Side-chain replacements in an antibody Fv against TrmI

A helical proline, nestled among aromatic rings from the antibody's CDR-H2, is the landmark of this site on the tRNA (adenine(57)-N(1)/adenine(58)-N(1))-methyltransferase TrmI. All structures and binding outcomes here are computed predictions, not measurements.

Target: MRRDKPMPNLHFRLMTFSLGFWARFSNPRKILERSGIKKGKTILDYGCGTGIWTIPMAKIVSEEGKVYALDIHPLAIKSVEKKAGKERLSNIETILSGRDTGLEDESIDTVWLYDTFHIIKAKREVLQELNRILKHNGFLLMYDPHMKENKILEITAGLFSLRDRGKILNFRKESDAP

Starting Fv: VH: QVQLQESGPGLVKPSETLSLTCTVSGGSISDRGYYWGWIRQPPGKGLEWIGSIIFGEYPFYNPSLKSRVTISVDTSKNQFSLKMNSMTAADTAVYYCARGDLRDFFESPSEPQGAFDYWGQGTLVTVSS VL: QSALTQPPSVSGAPGQRVAISCTGSSAKSGRRLRVHWYQQLPRTAPKLLIYGNSNRPSGVPDRFSGSQSGTSASLVITGLQPEDEADYFCQSISGSVSSIVFGTGTKVTVL

A model of the two together, with the target as the first chain:
């Protein structure tokens, strides 16, 4: 069965609480900068949640860049839009969707896939979509504490190759993916 | 089989508020695989999306109408409603309620993502001058 | 531009082929056009005809087909029948919460 549904509101609220707790002890901006997020880039925050990464990411890329914040949950979209308005950020565009991003081929510099991959059921199909939208020299940045690295590498094989191994895995797009 | 039926006044005075209700039968308005929308059509003209409500709680509105539109749900009656303030002659239209598909945004193109698959019959609302 | 542009009308004789374009704003870069198509018979509610550019729901004849290229989508009716005389609307979803947009509509006349 290849069907995913938006998670129940309770599960989303539990996820939001966990991310809020983590954010009190971390510096999201510094993590993003160390991961290679730079001024002028176009970024996809896949599974954006409450916008913990979206907001500092939009500040880093500036008005010369753009952040697409994608989630399947309407609470996530509402949260990001509210925070973007409060921060007066005009370079964020929200996407209420899953696999089909609605983005053009080779239009994205970097995909940020943080603590989301484990909950995606159609993982290979999503990776194919992420491969399609990434520029030739683009990167997939992934962190998932709920999955073993060797399992991640197995699933990404043929679409992405590991370029740099750190706390956040840095993948290069494989050309001409099937 | 899901059916939708609009109800409410057919005539509204200028500057007053329109209230319409859509009654859903043959399915549950609480089904999280779907969302519920209002679309209007001025006589002889095209379709305009007014807004939708997701999970009975999260409305999204056409930006051009957002300041005067409220969509709400009454799950005990299996109904959702449209309230539109400050009506003018330009708001004269047939008003439709419809069910939108939210099932599996991950499975394109095999799913009718965001398509409105069931519509009410429509109700004409005239704004008297 | 928030609206999708369609020709106001097209016509054909029974058995002929007609095509209806649905064109998004070229200023909205970074997004590809994905549309649903609706048929609206006279004095009736719209009915879903094509979804996701090219998929037919059950019960829709195969003489209706859809495609997409760039910022434009197309609905094609082959073997035109008198009962195909209707208004046809495209709809897109661009991924923002305010992204549901209907096309301007096309009246198909069967001669």
């Amino acid at each position: 069965m290849r069907r995913d549904k938006p998670m129940p509101n309770l599960h989303f609220r539990l996820m939001t609480f966990s991310l809020g707790f983590w954010a009190r002890f971390s510096n999201p901006r510094k993590i993003l900068e160390r991961s290679g997020i730079k001024k002028g880039k176009t970024i996809l925050d896949y599974g954006c949640g409450t916008g913990i990464w979206t907001i500092p990411m939009a500040k880093i890329v500036s008005e010369e860049g753009k952040v697409y914040a994608l989630d399947i949950h309407p609470l996530a979209i509402k949260s990001v839009e509210k925070k973007a308005g409060k921060e007066r950020l005009s370079n964020i565009e929200t996407i209420l969707s899953g696999r089909d991003t609605g983005l053009e081929d080779e239009s994205i510099d970097t995909v940020w896939l943080y603590d989301t991959f484990h909950i995606i059921k159609a993982k290979r199909e999503v990776l194919q979509e992420l491969n399609r939208i990434l520029k030739h020299n683009g990167f997939l940045l992934m962190y998932d504490p709920h999955m073993k690295e060797n399992k991640i590498l197995e699933i990404t094989a043929g679409l992405f190759s590991l370029r740099d191994r750190g706390k956040i895995l840095n993948f290069r797009k494989e050309s001409d993916a099937p | 089989q899901v059916q939708l039926q609009e109800s409410g006044p057919g005539l509204v005075k200028p500057s007053e508020t329109l209230s319409l209700t859509c009654t859903v039968s043959g399915g549950s308005i609480s089904d999280r695989g779907y969302y519920w929308g209002w679309i209007r059509q001025p006589p002889g003209k095209g379709l305009e999306w007014i807004g939708s409500i997701i999970f009975g709680e999260y409305p999204f509105y056409n930006p051009s109408l957002k300041s005067r539109v409220t969509i709400s749900v009454d799950t005990s009656k299996n109904q959702f409603s449209l309230k539109m303030n400050s009506m003018t002659a330009a708001d004269t239209a047939v008003y439709y309620c419809a069910r939108g598909d939210l099932r599996d945004f991950f499975e394109s193109p095999s799913e009718p993502q965001g398509a409105f698959d069931y519509w009410g019959q429509g109700t004409l609302v005239t704004v008297s001058s | 531009q928030s609206a999708l542009t369609q020709p106001p009308s097209v016509s054909g004789a029974p058995g002929q082929r007609v095509a209806i374009s649905c064109t998004g704003s070229s200023a909205k870069s970074g997004r590809r056009l994905r549309v649903h198509w609706y048929q609206q018979l006279p004095r009736t509610a719209p009915k879903l005809l094509i979804y996701g550019n090219s998929n037919r729901p059950s019960g829709v004849p195969d003489r209706f087909s859809g495609s997409q290229s760039g910022t434009s989508a197309s609905l094609v009716i082959t073997g035109l029948q008198p009962e195909d005389e209707a208004d046809y609307f495209c709809q897109s979803i661009s991924g923002s919460v305010s992204s549901i947009v209907f096309g301007t509509g096309t009246k198909v006349t069967v001669l």

Numbering is sequential along each chain. Antibody residues are marked VH or VL, and unmarked residues belong to the target.

At the start, VH F55, VH Y58 and VH F60 gather around that proline, P74. CDR-H3 reaches I72 and the stretch from S97 to R99. CDR-L1 pairs its backbone with G102 and E104 and forms salt bridges with E93 and D100.

Variant 1. VH E57->I replaces a CDR-H2 glutamate that hydrogen-bonds to N9. The variant underperforms the starting design in silico and is dropped. It has no reliably predicted pose, but isoleucine cannot make that side-chain hydrogen bond, which may be the cost.

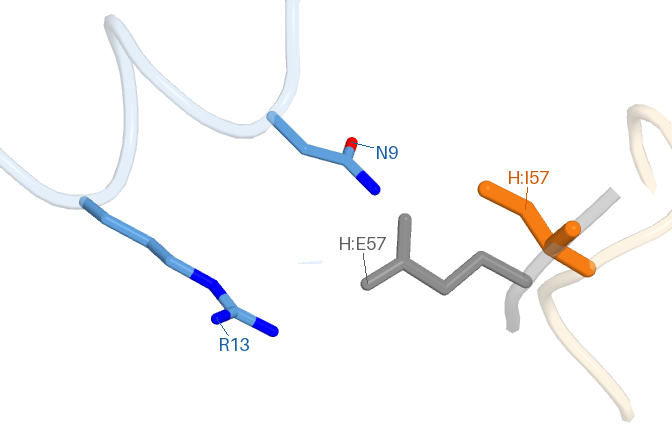
VH E57->I near N9 and R13, with the old side chain gray, the new one orange and target residues blue. Here and below, any dashes link polar atoms that lie close in one sampled model; some don't hold up in repeat predictions, and the text doesn't count them.

Variant 2. VH D104->W removes a CDR-H3 carboxylate lying close to the similarly charged D4. The computed result is about level, so the starting design stays. The tryptophan rests against S97 and D100, while VL R31 stops packing against E93. The gains and the loss may offset each other.

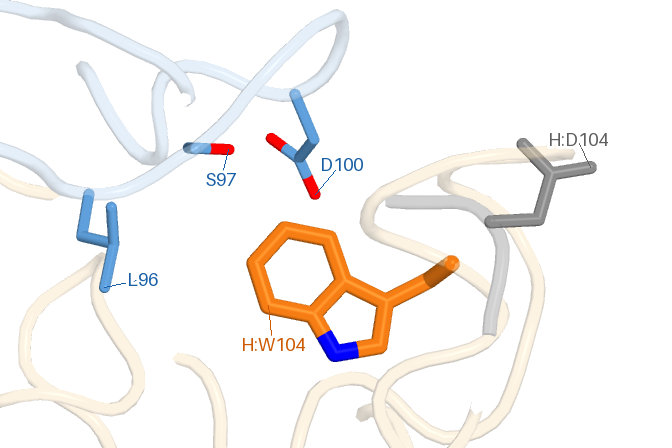
VH D104->W with L96, S97 and D100, the old binder superposed on the new pose.

Variant 3. VH S108->T adds a methyl group to a CDR-H3 serine that just grazes R99. It outperforms the start in silico and becomes the best design so far. Threonine also only grazes R99, but VL S98 now lies against L96. The benefit may be indirect, with the branched side chain restricting the loop's shape.

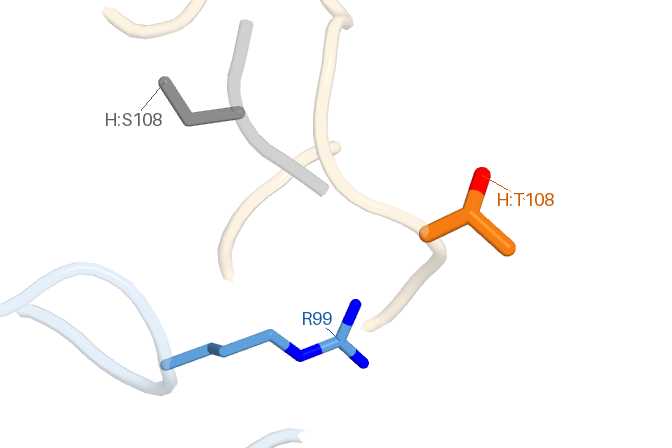
VH S108->T beside R99, the old binder superposed on the new pose.

Variant 4. VH Q113->L changes a CDR-H3 glutamine in marginal contact with S97 and D100. In silico it outperforms the best design so far, and the leucine is kept. It has no lasting contact with the target, although VH F60 gains packing against I77. The local contacts do not explain the improvement.

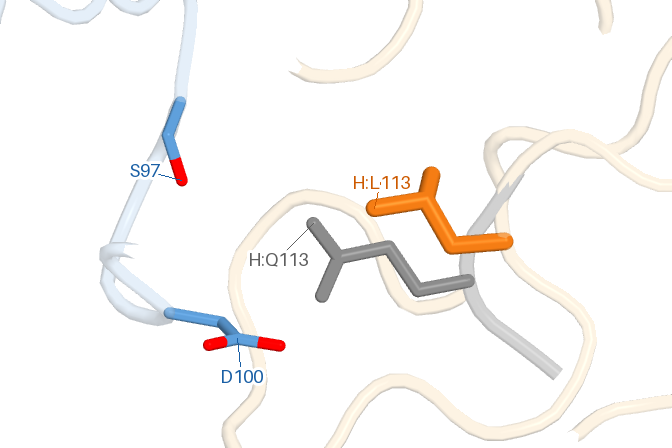
VH Q113->L with S97 and D100.

Variant 5. VH F105->Y/VH E111->R alters a phenylalanine seated against I72, L96 and S97, and a glutamate with no consistent target partner. The pair underperforms in silico and is set aside. Tyrosine keeps the packing and adds a hydrogen bond to the I72 backbone, while arginine finds no partner. Either burial of the hydroxyl or the charge reversal could be responsible.

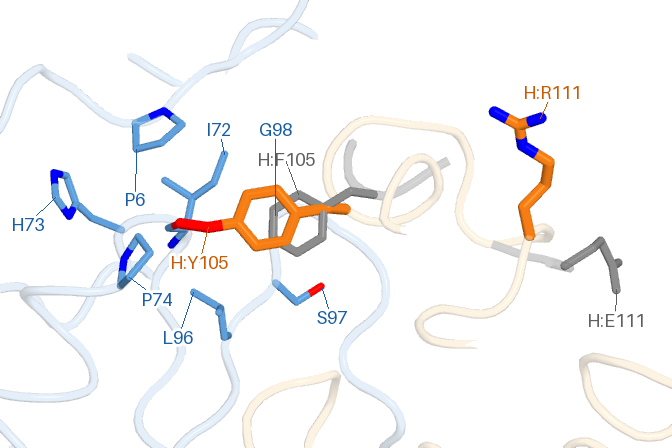
VH F105->Y/VH E111->R with I72, P74, L96 and S97.

Variant 6. In VH G114->N/VL G30->V/VL I93->N, only VL G30 starts with a steady contact, a main-chain hydrogen bond with E104. This variant outperforms the best design so far by a wide margin in silico, and all three replacements carry forward. The pose shifts: VL V30 keeps the E104 bond, packs against Y68 and S107, and hydrogen-bonds to Y68 through its backbone. VL S29 gains a hydrogen bond to E93 and VL S98 one to E81, while VH F106 leaves D4 and I72. Valine plausibly fills space that glycine leaves empty. Neither asparagine engages the target, but they may reshape their loops, so the credit belongs to the set.

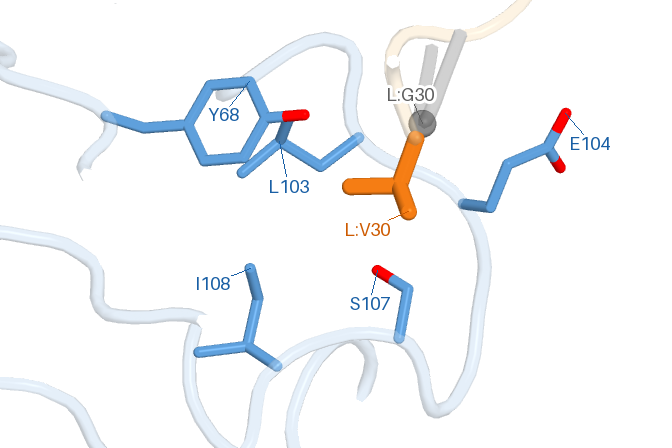
VL G30->V among Y68, L103, E104, S107 and I108.

Variant 7. VL V30->F/VL R31->K/VL S96->T changes that valine, an arginine that engages E93 and the T94 backbone, and a serine hydrogen-bonded to E81. It underperforms heavily in silico and is discarded. No dependable pose emerges. Phenylalanine may be too bulky beside Y68, or lysine may fail to reproduce arginine's spread of hydrogen bonds, but the three replacements cannot be separated.

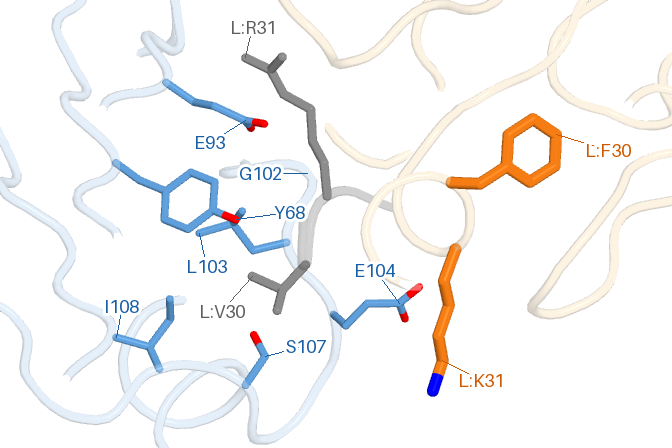
VL V30->F/VL R31->K near Y68, E93 and S107, the variant superposed on the earlier pose.

Variant 8. VH E57->F/VL S29->K replaces side chains that hydrogen-bond to N9 and E93, respectively. The variant greatly underperforms in silico, and neither replacement is kept. Its placement on the target is uncertain. As in variant 1, a hydrophobic residue at VH 57 gives up the bond to N9, though the lysine may also contribute.

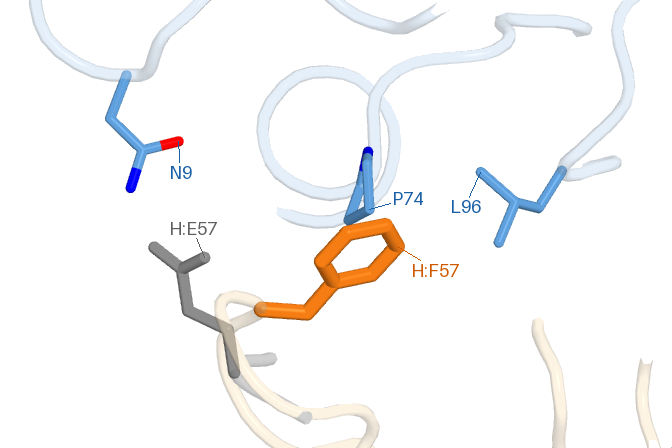
VH E57->F with N9, P74 and L96, the variant superposed on the earlier pose.

Variant 9. VH R32->S/VH F55->G/VH F106->L shrinks three side chains: the arginine brushes R2 and P6, VH F55 lies against P74 and L96, and VH F106 against R2. In silico the combination underperforms by a large margin and is dropped. The serine only skims K5, and the glycine and leucine hold no contact. Losing the ring over P74 and L96 is a likely cause, though it is not tested alone.

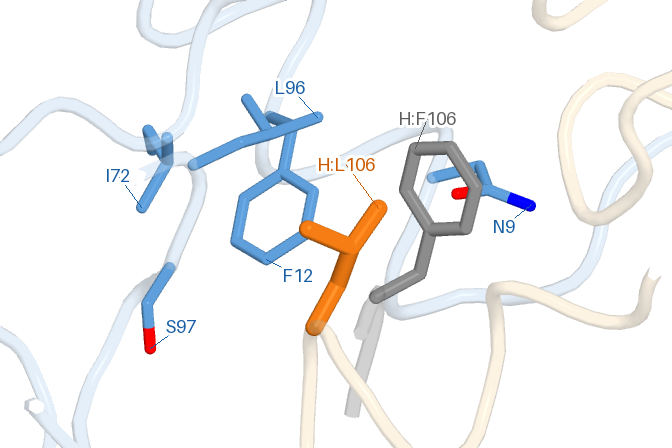
VH F106->L with I72, L96 and S97, the old binder superposed on the new pose.

Variant 10. VH F105->Y, now by itself, adds a hydroxyl to the ring that meets I72, L96 and S97. It underperforms in silico, so phenylalanine stays. Tyrosine again retains the packing and bonds to the I72 backbone. Presumably that bond does not repay the cost of stripping water from the hydroxyl, which could also account for variant 5.

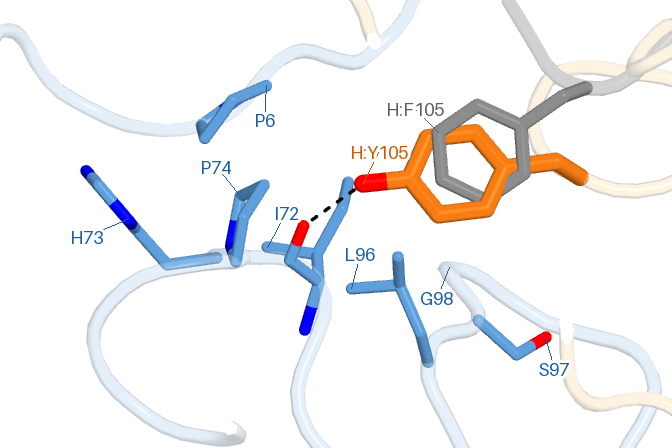
VH F105->Y with I72, H73, P74, L96 and S97.

Variant 11. VH Y58->Q/VH E111->Y/VL R32->Q involves three loops. VH Y58 hydrogen-bonds to N9 and covers H73, P74 and L75, and VH E111 now touches I95. VL R32 runs along G102 to E104 and forms a salt bridge with D105, close to the positive R132. The variant strongly underperforms in silico and is not retained. Without a trustworthy pose the cause stays open, although glutamine would be a poor substitute for the broad ring at VH 58.

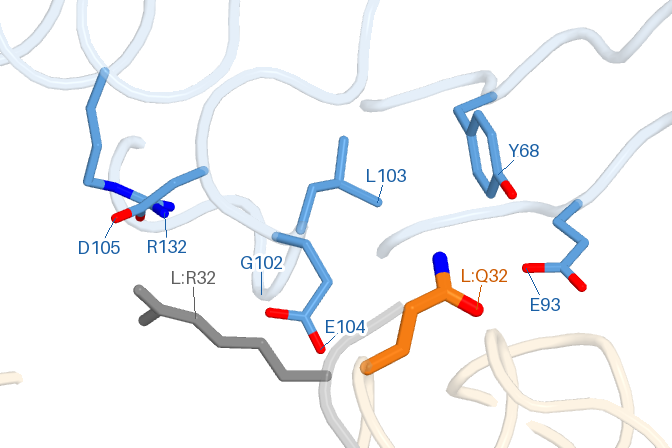
VL R32->Q near G102 to D105 and R132, the variant superposed on the earlier pose.

Variant 12. VL R32->K/VL V97->A changes the same arginine and a CDR-L3 valine that leans on L96. Together they outperform the best design so far in silico, and both are adopted. Lysine keeps the G102 backbone bond and the packing along that loop, loses the D105 salt bridge, and remains near R132. Alanine still touches L96 and now packs against T94, pairing backbone to backbone with it. The smaller residue may let CDR-L3 approach the strand, though neither replacement is isolated.

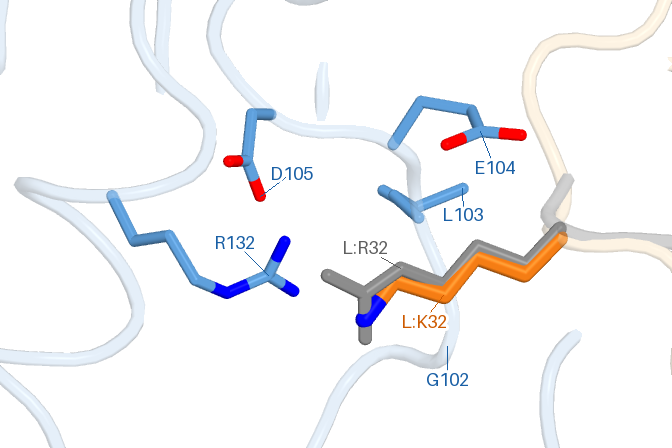
VL R32->K with G102, L103, E104, D105 and R132.

Variant 13. VH F106->L/VL S98->L replaces two residues that by now have no persistent target contact. The variant roughly ties in silico, leaving the best design so far unchanged. VL L98 reaches L96, while VH L106 stays free. Elsewhere, contacts with I95 and T94 appear and a bond to E63 disappears, apparently for no net benefit.

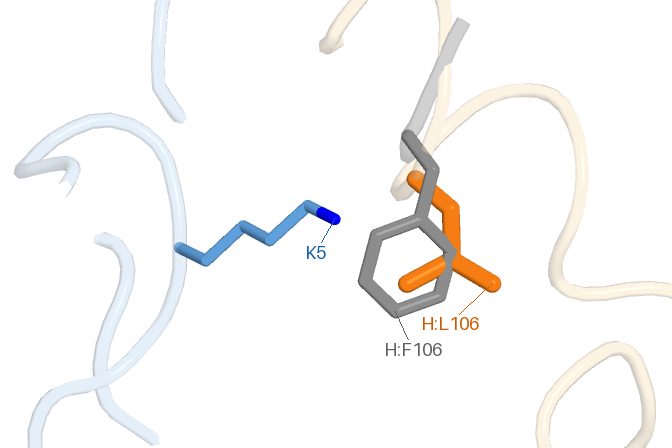
VH F106->L near K5.

Variant 14. VL R31->Q/VL S98->G removes an arginine that lies against Y68 and L103 and forms a salt bridge with E93, along with an unengaged serine. It underperforms severely in silico and is discarded. The complex cannot be modelled with confidence. Loss of the charge facing E93 is a reasonable suspect, though glycine could also loosen CDR-L3.

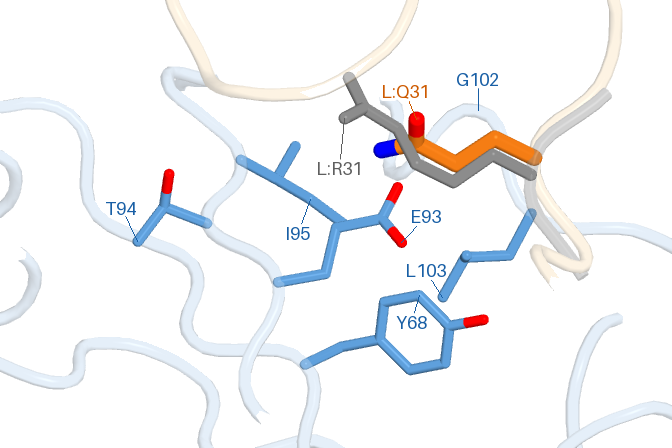
VL R31->Q with Y68, E93, T94 and L103.

Variant 15. VL S29->K, alone this time, replaces the serine hydrogen-bonded to E93. In silico it underperforms, and serine is retained. Lysine makes no salt bridge with E93 and only brushes E104. VL V30 loses its bond to Y68, VL R31 its packing there, and VL K28 its bond to E63, although VL R31 gains contacts with E93 and T94. The long side chain seems to unsettle CDR-L1 despite its complementary charge.

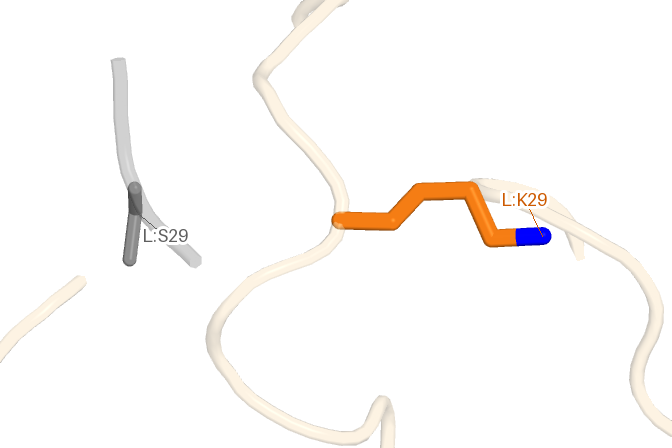
VL S29->K, the old binder superposed on the new pose, with no target residue near enough to draw.

Variant 16. VH F60->T removes a ring that spans P74, I77 and K78. The variant underperforms markedly in silico, falling far behind, and is dropped. Threonine hydrogen-bonds to K78 but loses the packing, and VH Y58 slips off H73. A small polar group apparently cannot replace the nonpolar cover on this helix.

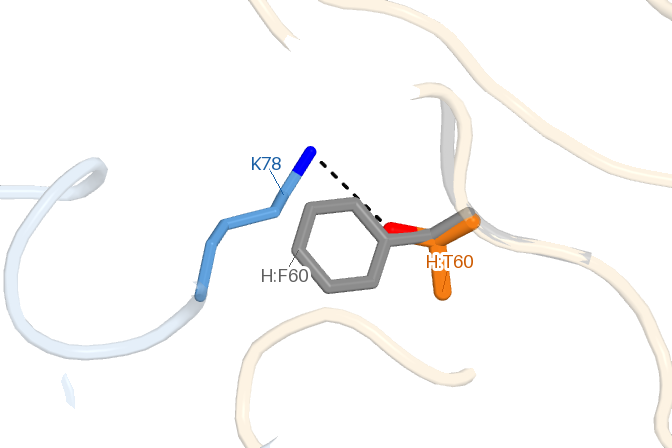
VH F60->T beside K78, the old binder superposed on the new pose.

The best design overall is variant 12, which far outperforms the start in silico and has a confidently predicted interface. It carries VH S108->T/VH Q113->L/VH G114->N and VL G30->V/VL R32->K/VL I93->N/VL V97->A.

Final Fv: VH: QVQLQESGPGLVKPSETLSLTCTVSGGSISDRGYYWGWIRQPPGKGLEWIGSIIFGEYPFYNPSLKSRVTISVDTSKNQFSLKMNSMTAADTAVYYCARGDLRDFFETPSEPLNAFDYWGQGTLVTVSS VL: QSALTQPPSVSGAPGQRVAISCTGSSAKSVRKLRVHWYQQLPRTAPKLLIYGNSNRPSGVPDRFSGSQSGTSASLVITGLQPEDEADYFCQSNSGSASSIVFGTGTKVTVL

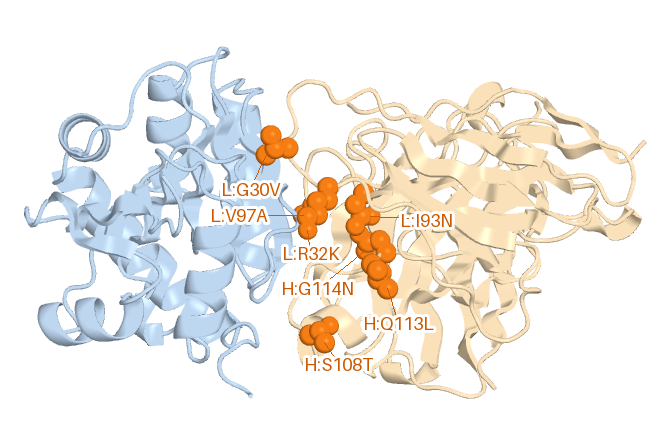
The final complex, with the target pale blue, the binder pale orange and side chains that differ from the start as orange spheres.

Against this target, the predictions favor aromatic cover around P74, most clearly from VH F60 and probably from VH F55 and VH Y58, with VH E57 as a polar partner for N9. Against I72, L96 and S97, they prefer phenylalanine to tyrosine at VH 105. In CDR-H3 they also favor VH T108 and VH L113, which hardly meet the target and may work through loop shape.

On the light-chain side, the favored pattern is backbone pairing with T94, G102 and E104, supported by compact side chains: VL S29 at E93, VL V30 beside Y68, and VL A97 against the strand. VL R31 supplies the charge for E93, and VL 32 accommodates lysine. Except at VL 29, these preferences rest on combined replacements. The predictions argue against hydrophobic residues at VH 57, lysine at VL 29, and giving up either VH F60 or VH F105 for an extra hydrogen bond.